The target is an AMP-binding enzyme from Microbacteriaceae, with the sequence: MGGELVAPVEVELVLSGGPGVSQAFVAGIPDDRYGEVGWAWIVANEDAVIDERELLAHARTHLAPFKVPRGITVLTAEELPMTTTGKIQKYLLVQRITG

The starting design is an antibody Fv, with the sequence: VH: QVQLQQSGDDLVKPGASVKLSCKASGYTFTYSYMDWIKQRPGQGLEWIGRIYPGNGRAYYNEIFKGKATLTVDISSSTAYIQLSSLSSEDSAVYFCARFYLIKSALDYWGQGTSVTVSS VL: DIQMTQSPASLSASVGETVTITCRTSGDVGEQLAWYQQKQGKSPQLLVYNAPYLADGVPSRFSGSGSVTQYTLKISSLQPEDFGNYYCQHSSYSASTFGGGTKVEIK

Folding the sequences together gives this model.
Amino acid sequence: MGGELVAPVEVELVLSGGPGVSQAFVAGIPDDRYGEVGWAWIVANEDAVIDERELLAHARTHLAPFKVPRGITVLTAEELPMTTTGKIQKYLLVQRITG
Amino acid sequence: QVQLQQSGDDLVKPGASVKLSCKASGYTFTYSYMDWIKQRPGQGLEWIGRIYPGNGRAYYNEIFKGKATLTVDISSSTAYIQLSSLSSEDSAVYFCARFYLIKSALDYWGQGTSVTVSS
Amino acid sequence: DIQMTQSPASLSASVGETVTITCRTSGDVGEQLAWYQQKQGKSPQLLVYNAPYLADGVPSRFSGSGSVTQYTLKISSLQPEDFGNYYCQHSSYSASTFGGGTKVEIK
Repeated sequence: MGGELVAPVEVELVLSGGPGVSQAFVAGIPDDRYGEVGWAWIVANEDAVIDERELLAHARTHLAPFKVPRGITVLTAEELPMTTTGKIQKYLLVQRITG
Repeated sequence: QVQLQQSGDDLVKPGASVKLSCKASGYTFTYSYMDWIKQRPGQGLEWIGRIYPGNGRAYYNEIFKGKATLTVDISSSTAYIQLSSLSSEDSAVYFCARFYLIKSALDYWGQGTSVTVSS
Repeated sequence: DIQMTQSPASLSASVGETVTITCRTSGDVGEQLAWYQQKQGKSPQLLVYNAPYLADGVPSRFSGSGSVTQYTLKISSLQPEDFGNYYCQHSSYSASTFGGGTKVEIK
């Protein structure tokens, strides 16, 4: 992010360890200052409520500042755009919030 | 060309309910959140709540739980707020505004609807 | 929930002056902070988002700054059209809070 290379898997692993998180998916979104910044899509554990500030604070304690996502979107598992083989279609996630 | 067109002003009696509308155009209605904001005469802005039309999920300021109910009609691209058990304290201008997630901000606002509660 | 302390509540300034409005948050908001202008009888308009980002069409005399719990809106070289009320706001995906507002009046 901010023109530096960020591996989504590193950020996803940290977020997956956050309070109430079942799954985390990370992709870049366009940004006028940095070219691209990270965004996170979160599926909560059953009956969990995701607190964005708490989750991002968790990320800040484990990641360099430029790797921390700009924000999050919370989805149900049924809302995830998947191929017939079960692969996540991250470009659709990005399109939904940038469109 | 994002536009949010709100319903006309209302004069209502104490104890009644009112339902206000906000019709959206110029963007994909299910891709952005819609917020409702209250402003009493001469006072500041007070956030009521937020609804995501994509799944109908709503989030409320605690002080408006039981007062306000947020809904949407996707087919008409319209958001609604219902205010119940009206009292003089509910007399205010009510705005709808689009919450654009990646900006964490309300980038387009409706013109406001004035609700006056009088006996 | 985040509490927002906006100061000053009002200020008087002359055209051409520079003014600063401060918003202090009760917790780290991760620069998810916006500023709005509201002229009397009108809807608010977005000025600044994500702390320093200027909204489209907003004059460059407006600037935002800050981090963690302290945020500032600066208006350089005030123009007649800049008098009015200003609000800060923090918003996550599920919650939002406005500051108490600042009235900017002509001296």

The target site combines hydrophobic residues (Ile29, Trp39, Ile72, Val74, Ile97), arginines (Arg33, Arg53, Arg60, Arg70, Arg96) and acidic residues (Asp31, Glu52, Glu79). Numbering is sequential along each chain and follows no antibody convention. All structures and outcomes are computed and describe the predicted quality of the interface, without experimental support. Each trial makes one mutation in the incumbent, the best design so far.

Trial 1 introduces light-chain G30D in CDR-L1, where the glycine grazes target Arg60. Predicted affinity falls sharply. No reliable model of the complex results, so contacts cannot explain the loss. Although aspartate complements arginine in charge, the loop may need glycine's small size or backbone freedom.

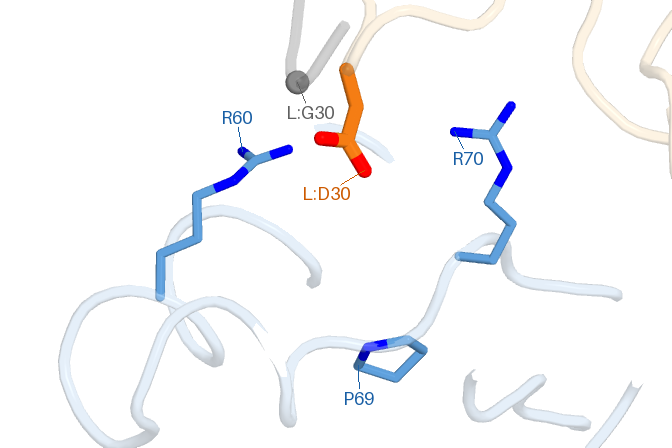
Light-chain G30D near target Arg60 and Arg70, with the old residue in gray, the new in orange and target residues in blue. Only one of the repeated predictions is pictured each time, with dashes for its possible hydrogen bonds; the description keeps to bonds found in a majority of the models.

Trial 2 tests light-chain D28G, removing a CDR-L1 aspartate that forms a salt bridge with target Arg60. The calculation strongly disfavors it and cannot place the antibody with confidence. The charge pair probably anchors this loop, which glycine may also loosen.

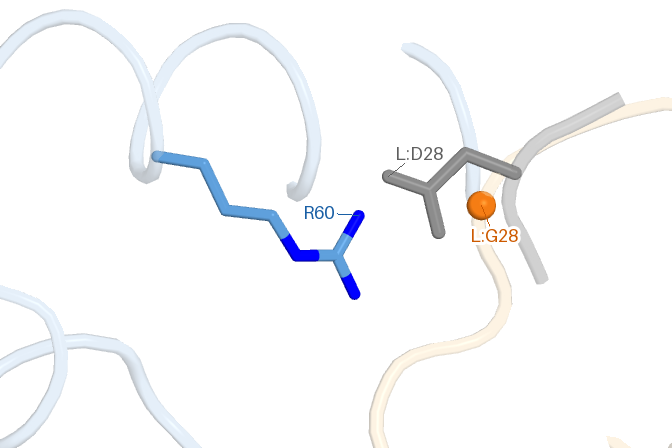
Light-chain D28G beside target Arg60.

In trial 3, light-chain Y53F alters a CDR-L2 tyrosine that hydrogen-bonds to target Asp31 and Arg70 and rests against both, as well as Arg33. Predicted binding is much weaker, and the binding mode becomes uncertain. Phenylalanine lacks only the hydroxyl, suggesting that the ring needs its hydrogen bonds in these charged surroundings.

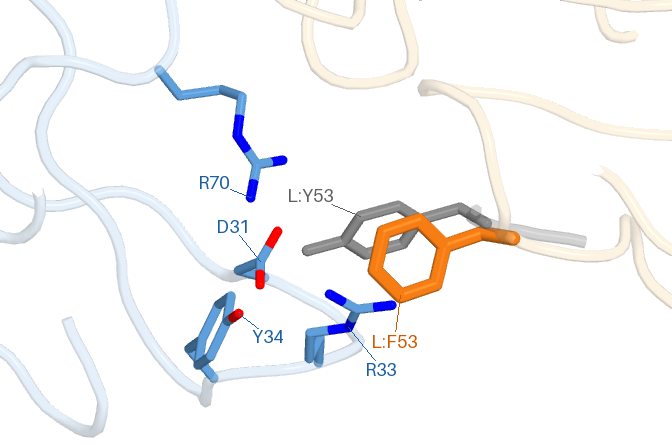
Light-chain Y53F among target Asp31, Arg33 and Arg70.

Trial 4 makes heavy-chain R57Q in CDR-H2, where the arginine has only marginal contact with target Val74, Thr76 and Glu79. The mutation is expected to reduce affinity greatly, and it yields no dependable structure. Neutral glutamine may forfeit an attraction to target Glu79, which can act without close packing.

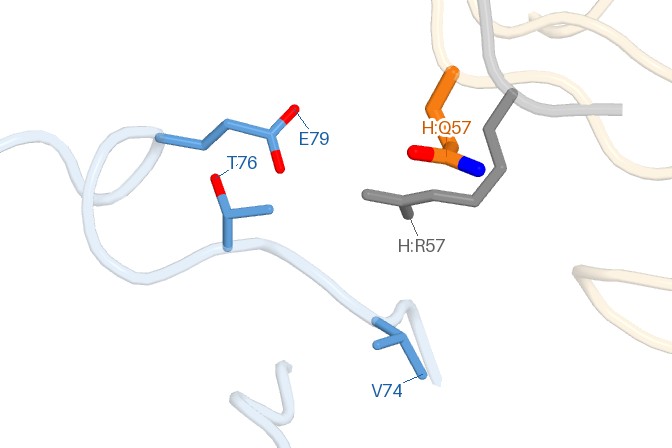
Heavy-chain R57Q near target Val74, Thr76 and Glu79.

Trial 5 examines light-chain Y93E in CDR-L3. The tyrosine lies against target Glu52, Ile72 and Val74, hydrogen-bonds to the target backbone at Ile50, and bonds to target Glu52 through its own backbone. The mutation is predicted to destabilize the complex severely, leaving its geometry unresolved. A likely cause is the placement of a negative charge beside target Glu52 and a hydrophobic patch.

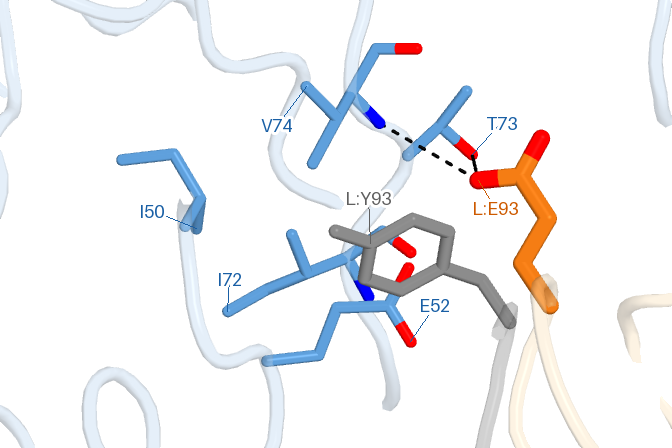
Light-chain Y93E with target Ile50, Glu52, Ile72 and Val74.

Trial 6, heavy-chain R57S, puts a small polar residue in place of the arginine that skims target Val74, Thr76 and Glu79. Predicted affinity falls steeply, and no trustworthy arrangement emerges. Two neutral replacements of different length fare alike, pointing to a need for arginine's charge or reach.

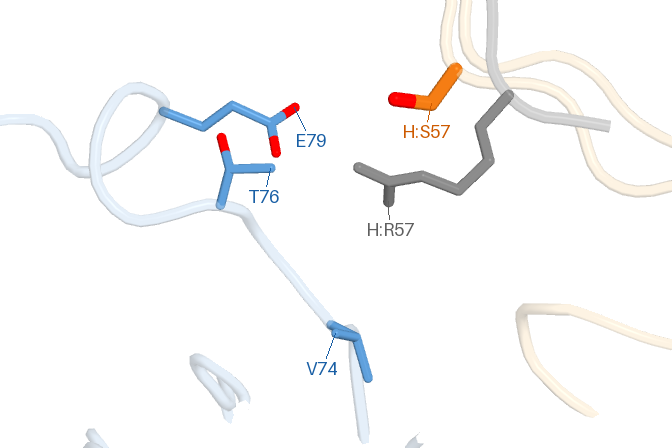
Heavy-chain R57S near target Val74, Thr76 and Glu79.

In trial 7, light-chain P52D replaces a CDR-L2 proline that leans on target Arg33. Predicted affinity rises, and this design becomes the incumbent. The aspartate forms a salt bridge with target Arg33 and bonds to it through the backbone, while light-chain His90 gains contact with target Arg53. The benefit probably comes from giving an already adjacent arginine a charged partner.

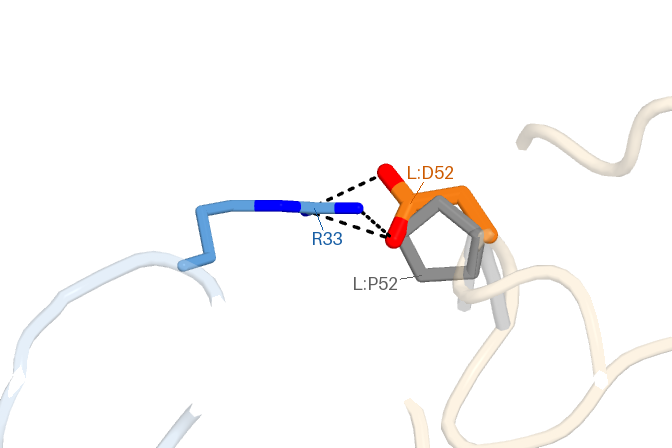
Light-chain P52D beside target Arg33.

Trial 8 introduces heavy-chain I102T in CDR-H3, where the isoleucine sits against target Ile29, Ile97 and Thr98. Predicted binding is about the same, so the incumbent stands. Threonine contacts target Ile29, Trp39 and Ile97. Like isoleucine it branches at the beta carbon, which may preserve the fit despite its greater polarity.

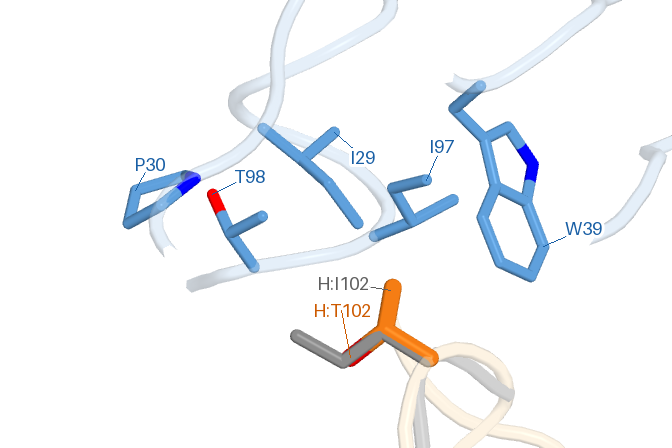
Heavy-chain I102T with target Ile29, Trp39, Ile97 and Thr98.

Trial 9 applies light-chain Y93Q to the tyrosine spanning target Ile50, Glu52, Ile72 and Val74. Predicted affinity is essentially unchanged, and the mutation is not kept. Glutamine touches target Thr73 and hydrogen-bonds to the target backbone at Val74. Light-chain Ser92 and Ser94 gain hydrogen bonds to target Glu52 as light-chain Gln32 loses its own, and heavy-chain Leu101 leaves target Thr73. The gains appear to offset the losses.

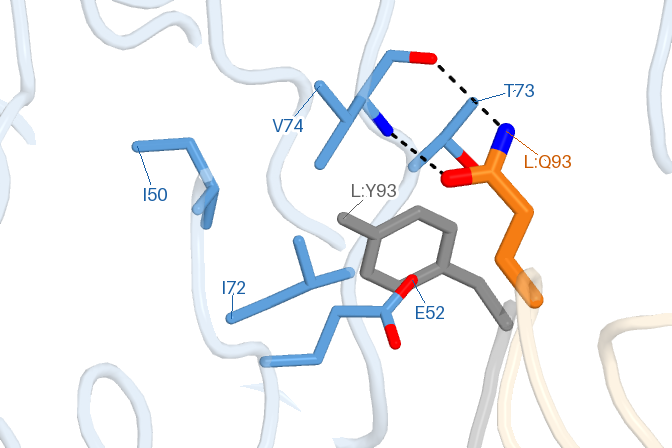
Light-chain Y93Q with target Glu52, Thr73 and Val74.

Trial 10 tests light-chain N50R at a CDR-L2 asparagine that just reaches target Arg70. The calculation shows no clear preference, and the incumbent remains. The new arginine lies along target Arg70 and hydrogen-bonds to its backbone, while light-chain His90 loses contact with target Arg53. Repulsion between the neighboring positive charges plausibly cancels the added bond.

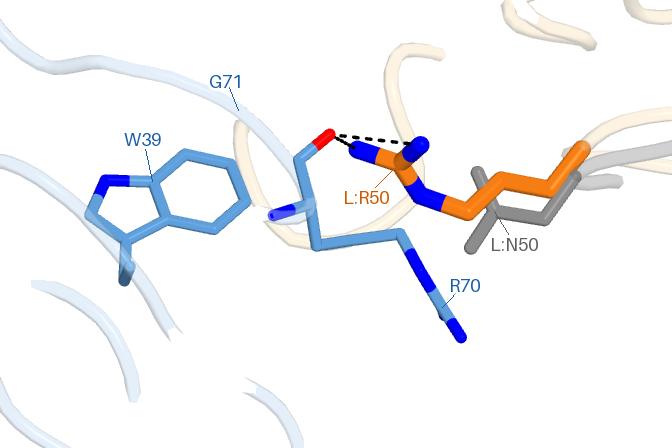
Light-chain N50R near target Trp39, Arg70 and Gly71.

In trial 11, heavy-chain I102L substitutes an isomer for the isoleucine touching target Ile29, Ile97 and Thr98. Predicted binding is weaker. Leucine still meets target Ile29 and Ile97, and heavy-chain Tyr100 now packs against target Thr98. However, heavy-chain Tyr31, heavy-chain Leu101 and light-chain His90 disengage from target Arg96, Thr73 and Arg53, respectively. Given threonine's result, the position of the branch seems more important here than hydrophobicity.

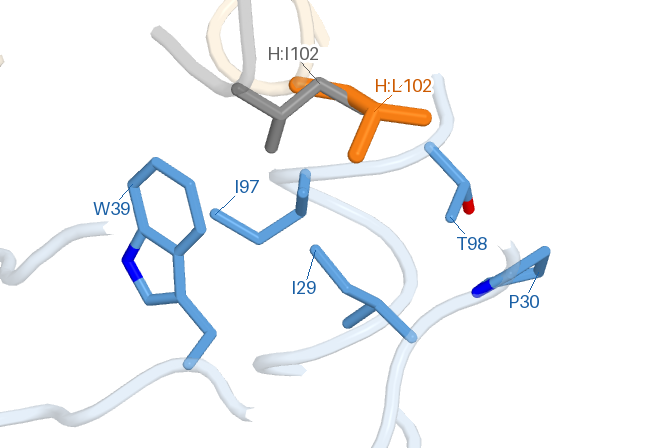
Heavy-chain I102L with target Ile29, Trp39, Ile97 and Thr98.

Trial 12, heavy-chain Y100A, truncates a CDR-H3 tyrosine that hydrogen-bonds to the backbone of target Thr98. Expected affinity holds roughly level, and the incumbent is retained. Alanine makes no persistent contact with the target. The lost bond apparently contributes little, perhaps because water can replace it.

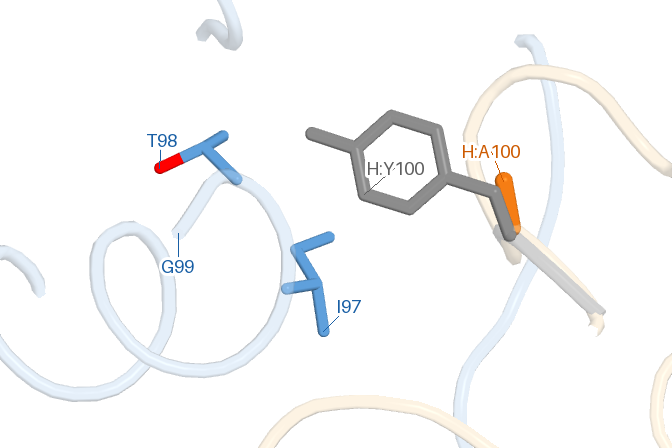
Heavy-chain Y100A near target Ile97, Thr98 and Gly99.

Trial 13 makes light-chain Y93H, placing a smaller ring where tyrosine contacts target Ile50, Glu52, Ile72 and Val74. It is disfavored by the calculation. Histidine bonds to target Glu52 through both side chain and backbone but gives up the other partners. Heavy-chain Leu101 and light-chain Ser92 also lose their packing with target Thr73 and Glu52, respectively. Bonding to the glutamate alone seems a poor substitute for reaching the target strand around Val74.

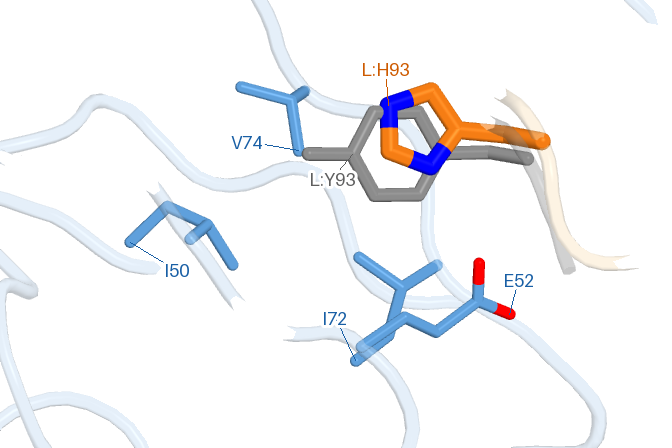
Light-chain Y93H with target Ile50, Glu52, Ile72 and Val74.

Trial 14 examines light-chain Y53E, at the tyrosine that hydrogen-bonds to target Asp31 and Arg70 and lies against Arg33. A large fall in predicted affinity follows, with no well-defined complex. Glutamate could pair with the arginines, but it lacks the ring and may repel target Asp31. Together with Y53F, this suggests that the position needs ring and hydroxyl combined.

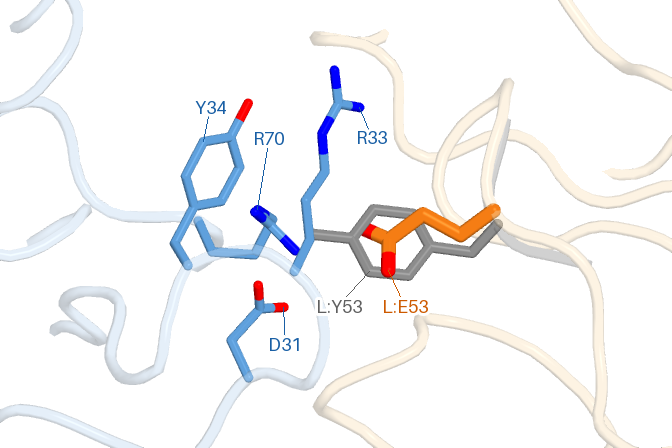
Light-chain Y53E among target Asp31, Arg33 and Arg70.

In trial 15, light-chain Q32A shortens a CDR-L1 glutamine that hydrogen-bonds to target Glu52 and the backbone of target Arg70. The mutation is expected to reduce affinity. Alanine has no lasting contact, light-chain Tyr93 loses its bond to target Ile50, and heavy-chain Leu101 and light-chain His90 part from target Thr73 and Arg53, respectively. By bridging two target segments, the glutamine probably steadies the surrounding interface.

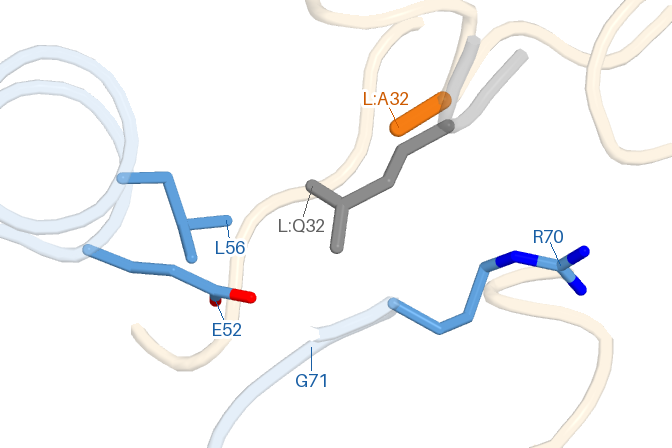
Light-chain Q32A near target Glu52, Leu56 and Arg70.

Trial 16 introduces heavy-chain G54F at a CDR-H2 glycine with no consistent target contact. The mutation is predicted to stabilize the complex and joins light-chain P52D in the incumbent. The phenyl ring settles against target Glu79 and Arg96. These charged side chains have nonpolar stems, and covering them probably extends the buried surface.

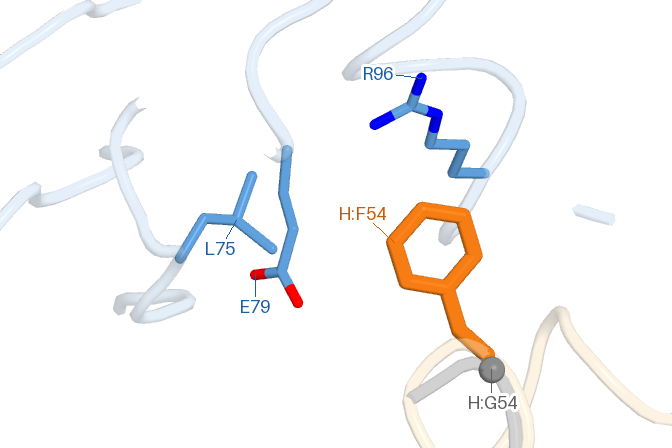
Heavy-chain G54F with target Leu75, Glu79 and Arg96.

Trial 17 tests light-chain Y93T, replacing the tyrosine that bonds to target Ile50 and covers target Glu52, Ile72 and Val74. Predicted affinity falls. Threonine hydrogen-bonds only to target Glu52, through side chain and backbone. Heavy-chain Asn55 and Leu101 lose packing with target Glu79 and Thr73, respectively, and light-chain Gln32 loses its bond to target Arg70. As with histidine, the likely shortcoming is a failure to engage the strand that tyrosine and glutamine both reach.

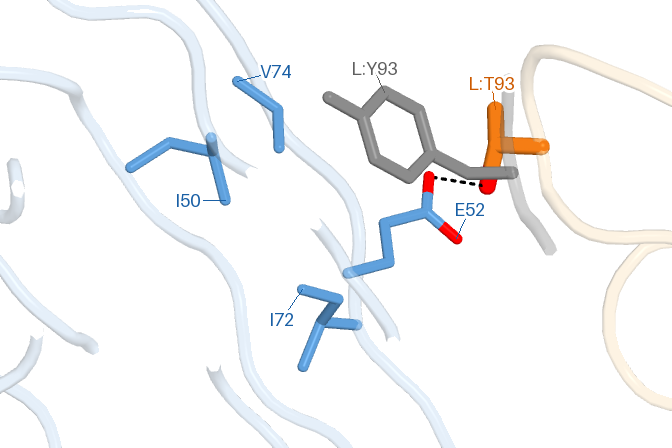
Light-chain Y93T with target Ile50, Glu52, Ile72 and Val74.

The best design overall carries light-chain P52D and heavy-chain G54F, and its predicted binding is much stronger than that of the start. Its sequence is: VH: QVQLQQSGDDLVKPGASVKLSCKASGYTFTYSYMDWIKQRPGQGLEWIGRIYPFNGRAYYNEIFKGKATLTVDISSSTAYIQLSSLSSEDSAVYFCARFYLIKSALDYWGQGTSVTVSS VL: DIQMTQSPASLSASVGETVTITCRTSGDVGEQLAWYQQKQGKSPQLLVYNADYLADGVPSRFSGSGSVTQYTLKISSLQPEDFGNYYCQHSSYSASTFGGGTKVEIK

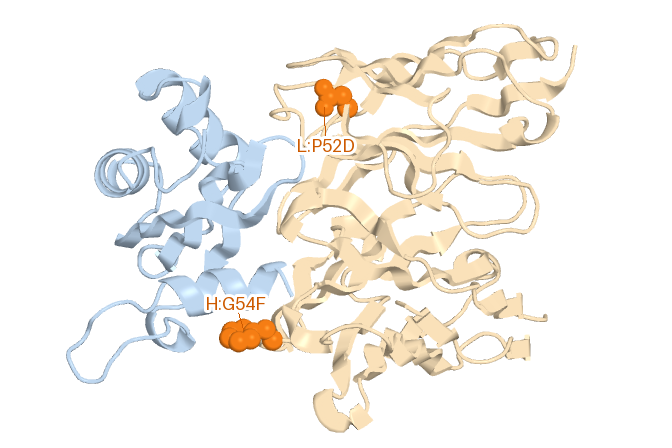
The final complex, with the target in pale blue, the binder in pale orange and the side chains changed by light-chain P52D and heavy-chain G54F as orange spheres.

Against this target, the predictions favor complementary charges: light-chain Asp28 and Asp52 pair with target Arg60 and Arg33, respectively, and heavy-chain Arg57 forms a salt bridge with target Glu79 in the final model. They also favor side chains that link several target residues. Light-chain Tyr53 appears to need both ring and hydroxyl, and light-chain Gln32 its amide. Light-chain position 93 suits an uncharged residue that reaches target Val74, either tyrosine or glutamine. For packing, the preference is for an aromatic ring at heavy-chain position 54 and a beta-branched residue at heavy-chain position 102, facing target Ile29, Trp39 and Ile97. The ring of heavy-chain Tyr100 appears dispensable.

The calculations argue against neutralizing light-chain Asp28 or heavy-chain Arg57, against acidic residues at light-chain positions 30, 53 and 93, against histidine or threonine at light-chain position 93, and against leucine at heavy-chain position 102. An arginine at light-chain position 50, beside target Arg70, adds contacts but brings no predicted gain.